This walk-through follows a nanobody, a small single-domain antibody, placed by a model against 2-amino-4-hydroxy-6-hydroxymethyldihydropteridine diphosphokinase from bacteria, an enzyme of folate synthesis. Structures and binding effects alike were computed with a model, not measured, so whether any of these designs really binds is unknown. Residues are numbered sequentially along each chain shown, not by an antibody scheme.

Target sequence: MRYAISLGSNDKSGEYLKKAIDALKKSGEIEKVSPVYETEPFETPCTENFLNACIILKTGMRPAELLDFTQGIERSLGRTSKGDKACRTIDIDILLAMDTIFYSRNLRIPHPELHRRGFFLVPLSDIAGGWIDPLTGKRIKELVEDLGNTGGIWKTGISLE
Starting nanobody sequence: DVQLVESGGGSVQAGGSLRLSCAASGKTSSVRMMGWFRQAPGKEREGVAAGMTTDGYRYYADSVKGRFTVSLDNAENTVYLQMNSLKPEDTALYYCAAFAFDSDGTALTRTGVYWGQGTQVTVSS

Structure prediction before any mutation:
């Protein structure tokens, strides 16, 4: 199964994103990594800008197993950030699972906010622009065009290799 | 398999209302989500609204949010689309869709989605 996954952190060094990617490699193969973008904070008490990127992960994990795994990564890195800085975060969001719809109390795929968030769509379009969101029926690149708002999103020079 | 029959389409002036309905029959026990797509002339099919049969989760396209309401009657295996404040841009062929989920009821099956034949909605200015 291939998953589109979003990574977000207010750690501007990119270290939290790199650590998240290294941890995700334990669950499967990372087939693609997007450029890293700097984005303005959204609905957060943190005032610092965020780094956002997307990956394509090939794994044998079912959606619920992958959610448990990604939440484990968030808790582990979040515990570290509490020791250093009060408002340092790492967010790992499952955006798409190819042509699958998954629905449970704790997880919805496609992500219910996918079509509304530039920090999801912009990096995702670089690596999965031709993927179709099964609820909207639209390609990711079309969702970016429909959004029309890219003013708070800038590509960085950070590499997640 | 699942058969879907839409009804309620027609012509209306801008600002008017229509209510679409879609009844599912056949092997409907695997159907956990129902909804509506539309295709305007010269455009690709797009999602309009959908709902889970098991709870209150609803999806709406931004273009219809606040104007359209999707609802489900599980006893009748029927999904409805209440369309208010219709605009000429809403003119399209509207398709009912049913989403079949696996035996644990959490993921879309490989057969995926069942489609109706569509019902025309025409909104004149």
């Amino acid at each position: 199964m291939r998953y589109a996954i979003s990574l977000g952190s207010n750690d501007k060094s990119g270290e939290y994103l790199k650590k998240a990617i290294d941890a995700l490699k334990k669950s499967g193969e990372i087939e693609k990594v997007s450029p890293v973008y700097e984005t303005e904070p959204f609905e957060t008490p943190c005032t610092e800008n965020f780094l956002n990127a997307c990956i394509i992960l090939k794994t044998g994990m079912r959606p619920a197993e992958l959610l448990d795994f990604t939440q484990g990564i968030e808790r582990s890195l979040g515990r570290t950030s509490k020791g250093d800085k009060a408002c340092r975060t790492i967010d790992i969001d499952i955006l798409l699972a190819m042509d699958t719809i998954f629905y449970s109390r704790n997880l919805r795929i496609p992500h219910p906010e996918l079509h509304r968030r530039g920090f999801f769509l912009v990096p995702l379009s670089d690596i999965a622009g031709g993927w179709i969101d099964p609820l909207t029926g639209k390609r990711i690149k079309e969702l970016v065009e429909d959004l029309g708002n890219t003013g708070g999103i800038w590509k960085t020079g950070i590499s997640l290799e | 398999d699942v058969q879907l029959v839409e009804s309620g389409g027609g012509s209306v002036q801008a600002g008017g209302s229509l209510r679409l309905s879609c009844a599912a029959s056949g092997k409907t026990s695997s159907v956990r989500m129902m909804g509506w797509f539309r295709q305007a002339p010269g455009k690709e099919r797009e999602g309009v609204a959908a709902g889970m049969t098991t709870d209150g989760y609803r999806y709406y396209a931004d273009s219809v949010k606040g104007r359209f309401t999707v609802s489900l009657d599980n006893a009748e295996n029927t999904v409805y689309l209440q369309m208010n404040s219709l605009k000429p841009e809403d003119t399209a062929l509207y398709y009912c869709a049913a989403f079949a989920f696996d035996s644990d009821g959490t993921a879309l099956t490989r057969t995926g989605v069942y489609w109706g034949q569509g019902t025309q909605v025409t909104v004149s200015s």

In the starting pose, the nanobody covered a target strand running from T100 to Y103, together with nearby loops. From its third binding loop (CDR3), F99, F101 and L108 packed on the target's I101, while T106 packed on F102 and D104 formed a salt bridge with R62. From CDR2, M52, D55 and Y57 gathered around the target's Y103, with Y57 also packing on R108, and Y59 rested on T136. The framework added charge pairs: the binder's E44 with R139, E46 with K138, and D62 with R116. Two like-charge neighbors sat among them, the binder's E44 near E142 and its K65 near R116.

The first mutant carried a single CDR3 replacement, F101L. It was computed to be strongly unfavorable, so the starting design remained the running best. F101 had packed on the target's I101; with leucine there, the model found no placement it could trust, leaving no new contacts to compare. Leucine is still greasy but has no aromatic ring, so the ring itself probably mattered.

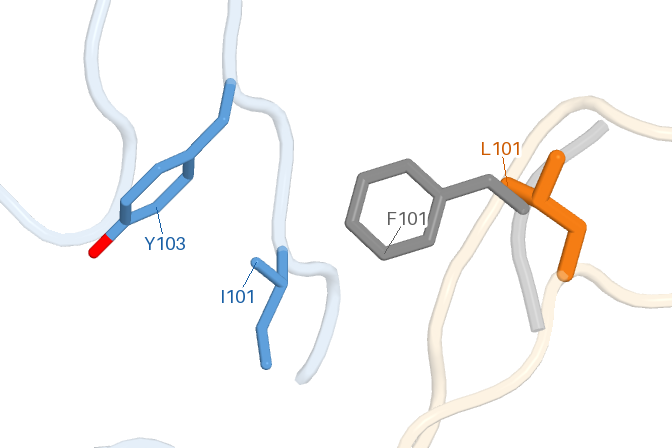
Close-up of F101L, with the old side chain in gray, the new one in orange, and the target's I101 and Y103 in blue. Each close-up shows one of several predicted models, with close polar atoms joined by dashes; a bond that most other predictions lack is treated as absent in the text.

Next came D55T, in CDR2. This replacement, too, was computed to be strongly unfavorable, and the starting design was kept. D55 had both hydrogen-bonded to and packed on the target's Y103, and the threonine version gave no dependable pose. Threonine is polar but uncharged, so the lost negative charge may have been part of the problem.

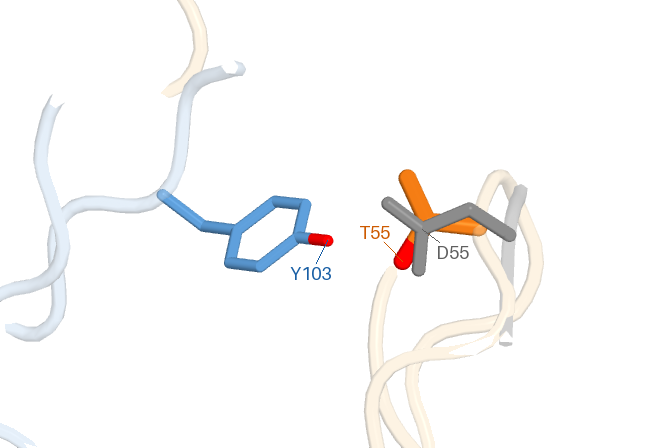
Close-up of D55T beside the target's Y103, with the mutant laid onto the earlier design's pose.

The following mutant paired Y57D in CDR2 with L108P in CDR3. Together they were computed to be strongly unfavorable, and neither was carried forward. Y57 had packed on the target's Y103 and R108; L108 had packed on I101 and shared a backbone-to-backbone hydrogen bond with it. No reliable pose emerged. Proline lacks the backbone N–H of other residues, which may have threatened that pairing, but the pair cannot show which replacement did the harm.

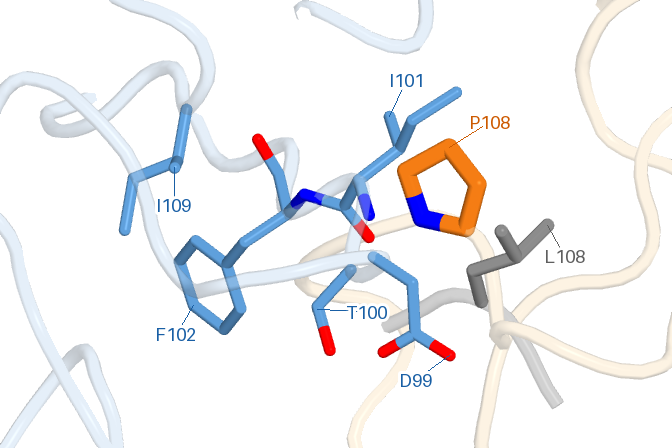
Close-up of L108P near the target's D99, T100, I101, F102 and I109, with the mutant laid onto the earlier design's pose.

Y59F, a lone replacement in CDR2, removed only a hydroxyl group. It was computed to be favorable and became the running best. Y59 had packed on the target's T136; F59 packed on H115 and L135 as well. Elsewhere, the binder's D62 now also packed on R116, and its T109 on P134. A less polar ring plausibly suited this patch, where L135 offers a greasy surface.

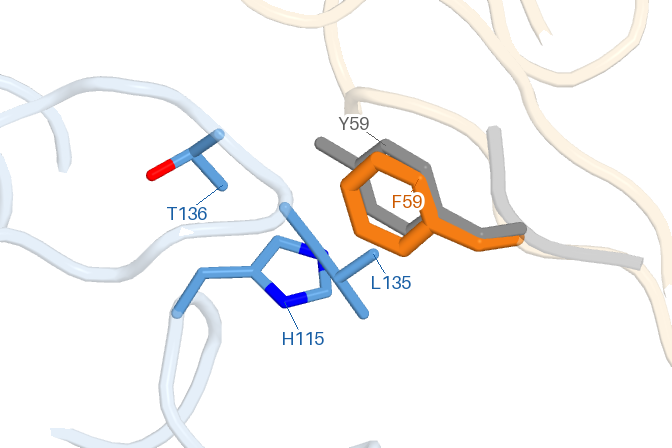
Close-up of Y59F against the target's H115, L135 and T136.

On that background, one mutant combined M52I, F59Y, A107V and T109F. The set was computed to be strongly unfavorable, and F59 stayed in the running best. I52 still packed on the target's Y103, Y59 kept only L135, and V107 held the backbone hydrogen bond with I101 while adding packing on it. At position 109, the threonine side chain had hydrogen-bonded to the backbone of D99 and packed on I101 and P134. F109 paired with D99 through its own backbone instead and no longer packed on I101. Phenylalanine's side chain cannot hydrogen-bond as threonine's can, a possible cost, though four replacements were in play.

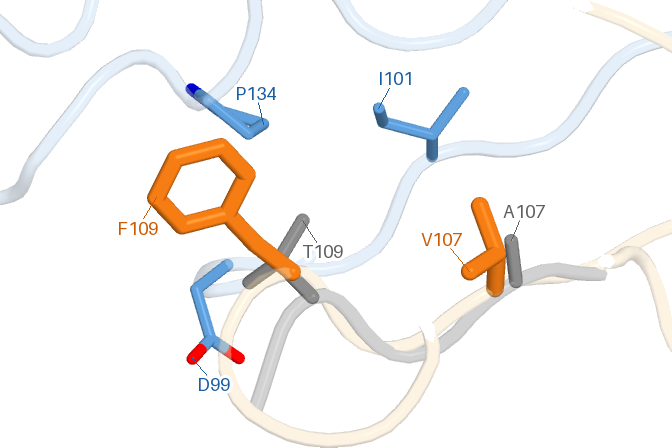
Close-up of T109F and A107V near the target's D99, I101 and P134.

Y57Q then tested position 57 by itself. The outcome was computed to be strongly unfavorable, and Y57 was retained. The tyrosine had packed on the target's Y103 and R108, whereas the glutamine version yielded no pose worth reading. Glutamine is polar and has no ring, so losing the aromatic surface is a likely reason.

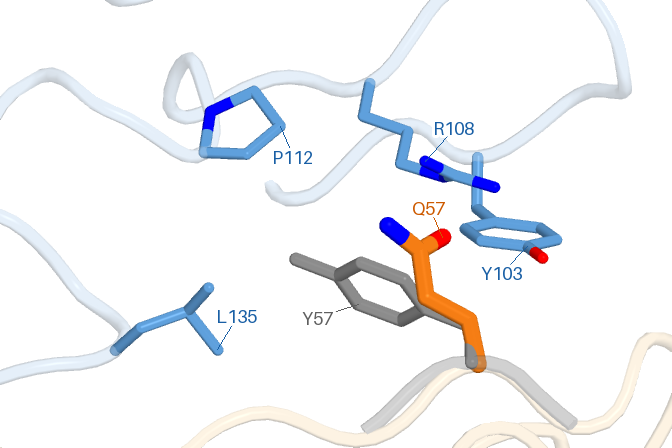
Close-up of Y57Q around the target's Y103, R108, P112 and L135, with the mutant laid onto the earlier design's pose.

The same corner was changed again by D55L with Y57L. This double mutant was computed to be strongly unfavorable; the running best did not change. D55 had been bonded to and packed on the target's Y103, and Y57 had packed on Y103 and R108. Again the model gave no convincing pose. Leucine supplies grease but neither aspartate's charge nor tyrosine's ring, which may be why bulk alone did not help here.

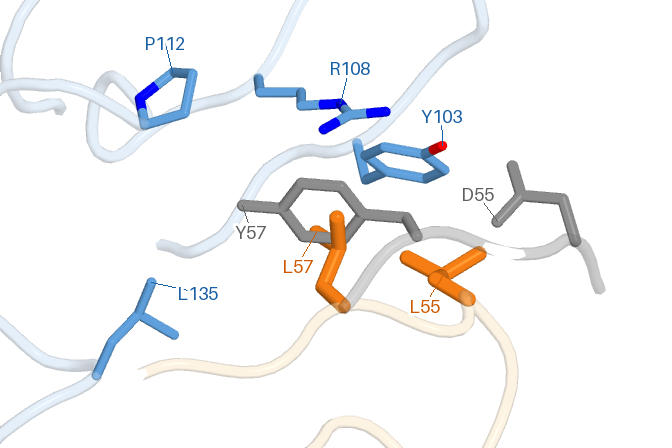
Close-up of Y57L and D55L near the target's Y103, R108, P112 and L135.

Two CDR3 replacements, D104E and A107V, came next. The pair was computed to be favorable, and both were carried forward alongside F59. E104 kept the salt bridge with the target's R62 but lost its packing there, while V107 kept the backbone hydrogen bond with I101. Around them, the binder's F101 gained packing on Y103, and T109 on D99 and T100; M33 lost L135, and T106 lost T100. Keeping the acid's charge opposite an arginine fits the result, but the two replacements were never separated.

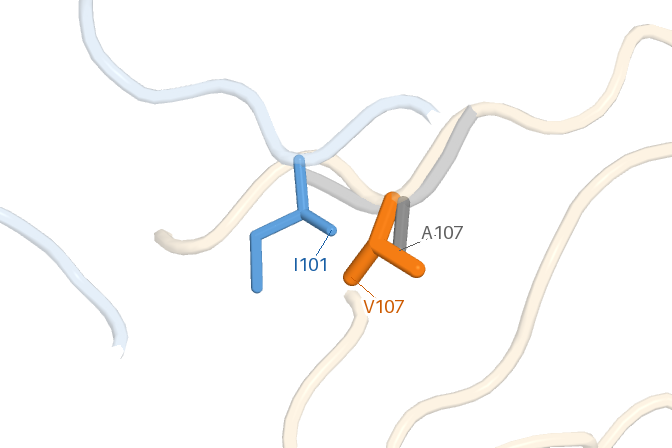
Close-up of A107V beside the target's I101.

A broader CDR2 mutant held M52Y, D55L, Y57Q and F59N. It was computed to be strongly unfavorable, and all four original residues stayed. Before the change, M52 had packed on the target's Y103, Y57 on R108, and F59 on H115, L135 and T136, while D55 made only slight contact with R108. No settled pose followed. Y57Q had already been computed to be strongly unfavorable by itself, so it could account for much of this loss; the other three cannot be judged from this mutant.

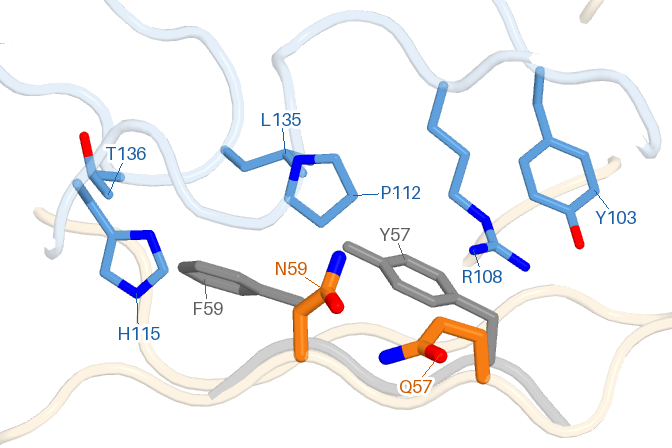
Close-up of F59N and Y57Q near the target's Y103, R108, P112, H115, L135 and T136, with the mutant laid onto the earlier design's pose.

Y57D returned, this time with L108A. The combination was computed to be strongly unfavorable and was dropped. Yet this pose was readable, and D57 looked busy: it hydrogen-bonded to and packed on the target's Y103 and formed a salt bridge with R108. A108 only grazed D99, much as L108 had grazed D99 and T100. The binder's T106 gained packing on T100 and F102, while T109 lost its packing on D99 and T100. The contacts do not explain so large a loss, a reminder that a new salt bridge is no guarantee.

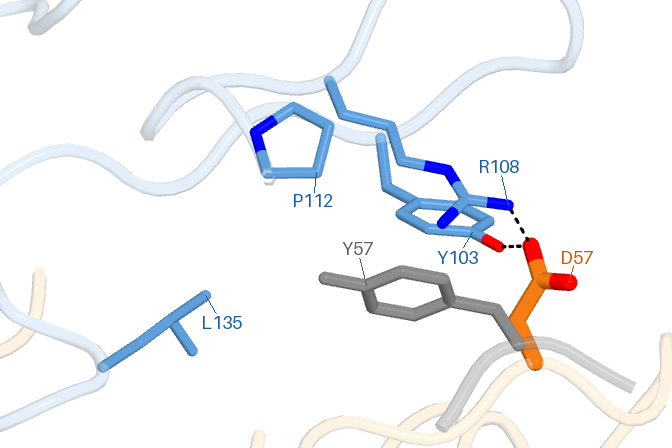
Close-up of Y57D among the target's Y103, R108, P112 and L135.

Another four-part mutant brought M52L, F101S, T106V and T109P. Its effect was computed to be strongly unfavorable, leaving the running best as it was. L52 still packed on the target's Y103, and V106 packed on T100. S101, however, had no steady contact where F101 had packed on I101 and Y103, and P109 lost both hydrogen bonds to D99 and its packing on I101 and P134. The binder's G105 also lost its backbone hydrogen bond with Y103, and E46 its packing on K138. Serine is small and polar, a poor stand-in for a large ring, though the blame cannot be divided.

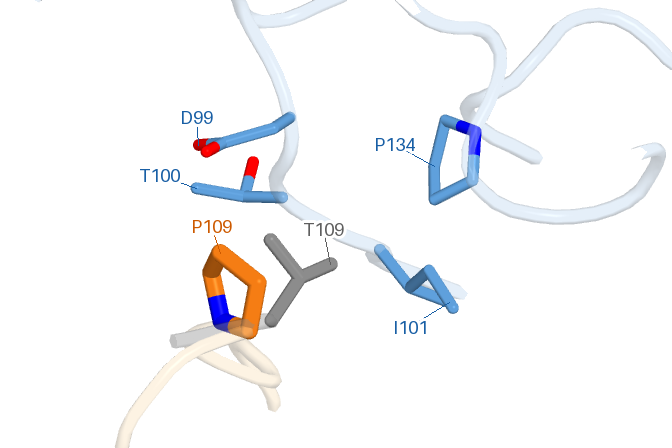
Close-up of T109P near the target's D99, T100, I101 and P134.

F59I and G105E were then tried together. They were computed to be strongly unfavorable, and F59 and G105 remained. F59 had packed on the target's H115, L135 and T136; G105 had paired backbone to backbone with Y103. The mutant gave no trustworthy pose. Isoleucine keeps the greasy character but not the ring, which may have counted, while glutamate's added charge is an equally open suspect.

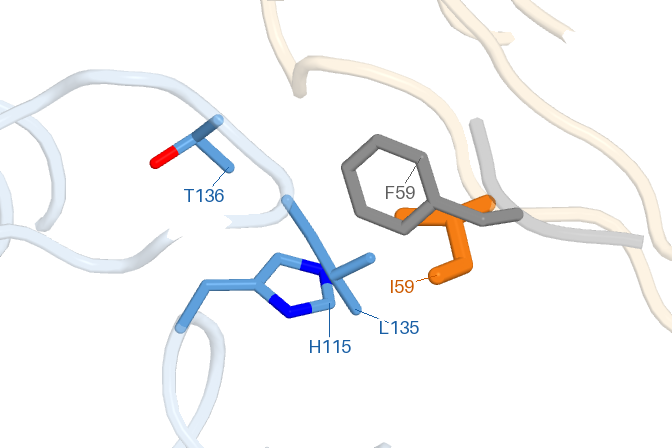
Close-up of F59I against the target's H115, L135 and T136.

The next mutant joined F99I to T106Y, both in CDR3. It was computed to be strongly unfavorable and went no further. I99 only brushed the target's I101, on which F99 had packed. Y106 gained packing on R62, P63 and F102, but the binder's T109 lost its hydrogen bonds to D99 and its packing there. The larger side chain at 106 may have disturbed its neighbors, so that new contacts came at the expense of old ones.

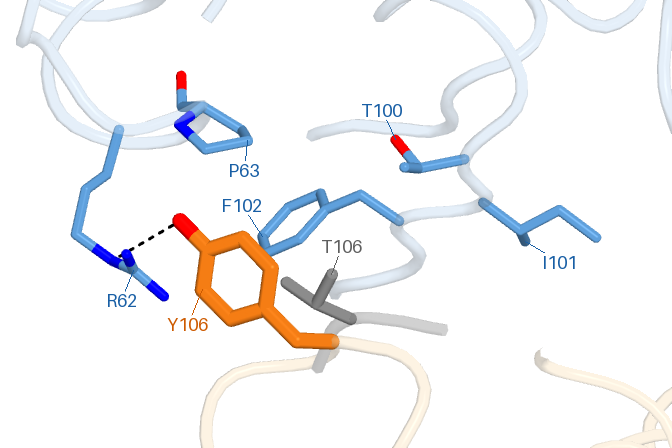
Close-up of T106Y near the target's R62, P63, T100, I101 and F102.

R32K, F59Y, G105M and L108N arrived as a set. They were computed to be favorable, and all four entered the running best, returning position 59 to its starting tyrosine. K32 had no steady contact, where R32 had only grazed the target's Y103. Y59 kept L135 and T136 but lost H115, and N108 merely touched D99. M105 kept the backbone hydrogen bond with Y103 and added packing on it; the binder's R110 also gained packing on D99. Methionine's greasy side chain, absent in glycine, may have helped, but no single replacement can claim the gain.

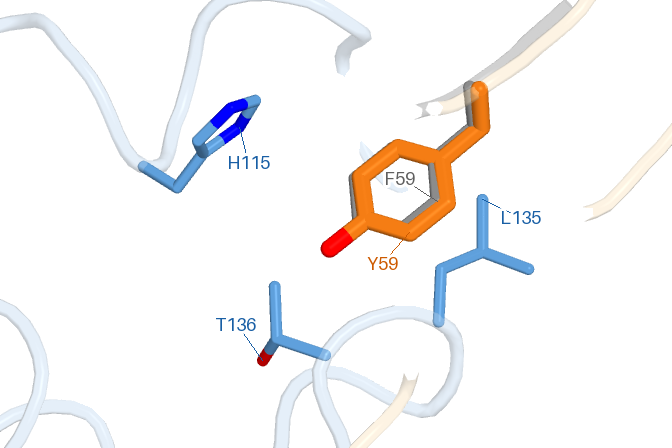
Close-up of F59Y against the target's H115, L135 and T136.

F99W and T106R followed. This pair was computed to be unfavorable, a plainer loss than the large ones before it, and was not kept. W99 still packed on the target's I101, and R106 packed on P63, T100 and F102. The binder's D55 exchanged its hydrogen bond and packing with Y103 for a salt bridge with R108, Y57 gained a hydrogen bond to Y103, and E46 lost its packing on K138. With gains and losses so mixed, the contacts do not settle the cause.

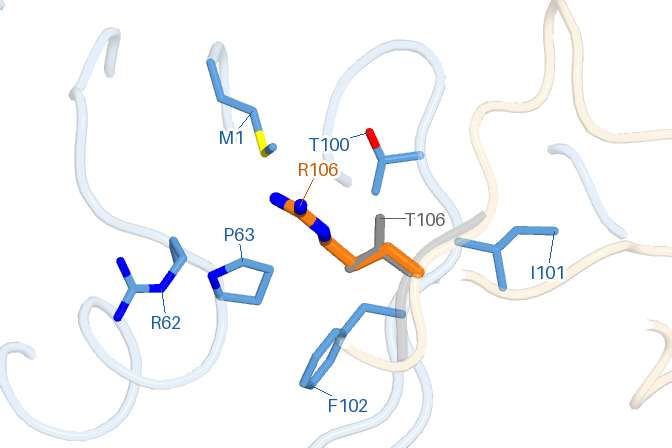
Close-up of T106R near the target's M1, R62, P63, T100, I101 and F102.

A further mutant contained D55L, F99L, M105E and T109S. It was computed to be strongly unfavorable, and the running best stood. The four original residues had contacted Y103 (D55 and M105), I101 (F99), and D99, T100, I101 and P134 (T109) on the target. No pose could be relied on afterward. D55L removed a charge and M105E introduced one, so either may have upset the surroundings of Y103; the set does not separate them.

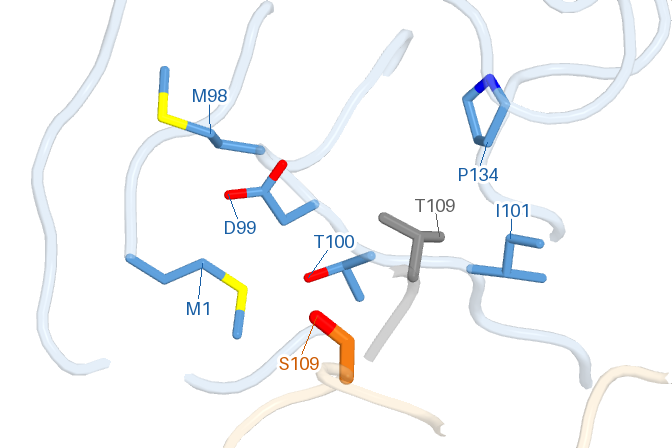
Close-up of T109S near the target's M1, M98, D99, T100, I101 and P134, with the mutant laid onto the earlier design's pose.

F101E and V107Y were introduced together. The result was computed to be strongly unfavorable, and F101 and V107 were retained. F101 had packed on the target's I101 and Y103; V107 had packed on I101 and shared a backbone hydrogen bond with it. The model offered no credible pose. A charged glutamate is a poor match for greasy I101, a likely contributor, while the part played by V107Y is unclear.

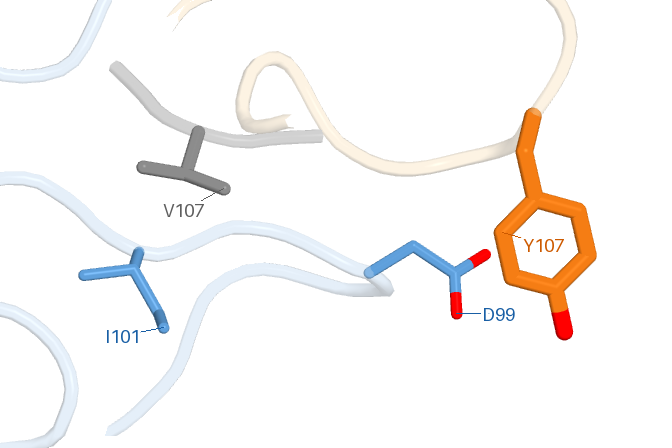
Close-up of V107Y near the target's D99 and I101, with the mutant laid onto the earlier design's pose.

Y57T, F101G, E104S and V107F formed the next mutant. They were computed to be strongly unfavorable, and none was adopted. The replaced residues had packed on the target's Y103 and R108 (Y57), I101 and Y103 (F101), R62 (E104), and I101 (V107). No firm pose was found. The mutant removed two aromatic rings and the acid facing R62, losses that probably outweighed the ring added at 107, though their shares are unknown.

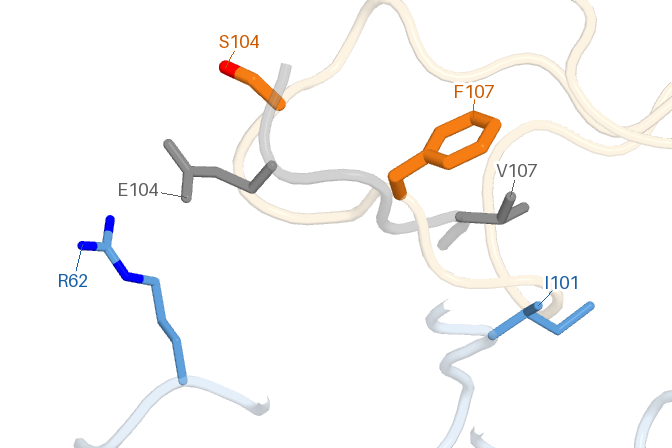
Close-up of V107F and E104S near the target's R62 and I101, with the mutant laid onto the earlier design's pose.

The best design overall was therefore the one that took in R32K, F59Y, G105M and L108N. Relative to the start it carried R32K, D104E, G105M, A107V and L108N, with Y59 restored, and it was computed to be strongly favorable.

Final nanobody sequence: DVQLVESGGGSVQAGGSLRLSCAASGKTSSVKMMGWFRQAPGKEREGVAAGMTTDGYRYYADSVKGRFTVSLDNAENTVYLQMNSLKPEDTALYYCAAFAFDSEMTVNTRTGVYWGQGTQVTVSS

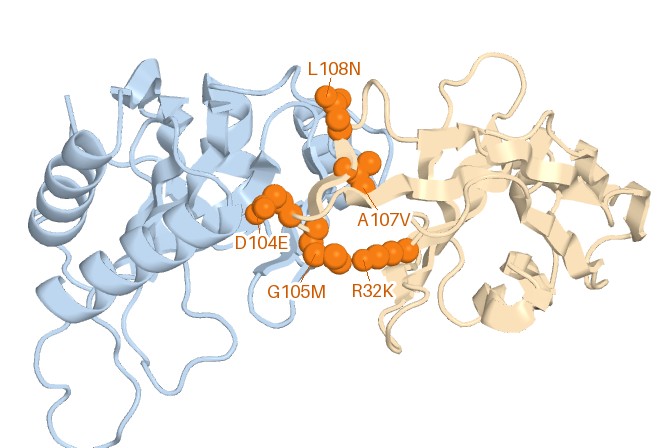
The whole final complex, with the target in pale blue, the binder in pale orange, and the side chains that differ from the start as orange spheres.

What did this target want from a binder? The predictions favored aromatic rings at two binder positions above all: Y57, facing the target's Y103 and R108, and F101, facing I101 and Y103. Each failed in the model when its ring was removed by a lone replacement, and every other change there sat in a strongly unfavorable mutant. D55 beside Y103 also looked important, since threonine alone was computed to be strongly unfavorable and leucine appeared only in losing sets.

Position 59 accepted phenylalanine or tyrosine against L135 and T136, while asparagine and isoleucine appeared only in losing mutants. F99 on I101 and T109 around D99 were best left alone, although their replacements were always tested in company. An acid at 104 suited R62, valine at 107 and methionine at 105 belonged to favorable sets, and glutamate at 105 appeared only in losing ones. The framework charge pairs, E44 with R139, E46 with K138 and D62 with R116, were never altered, so their worth remains untested. The predictions favor keeping the rings and D55, matching charge at R62, and avoiding swaps that buy new contacts by loosening the grip on I101, Y103 or D99.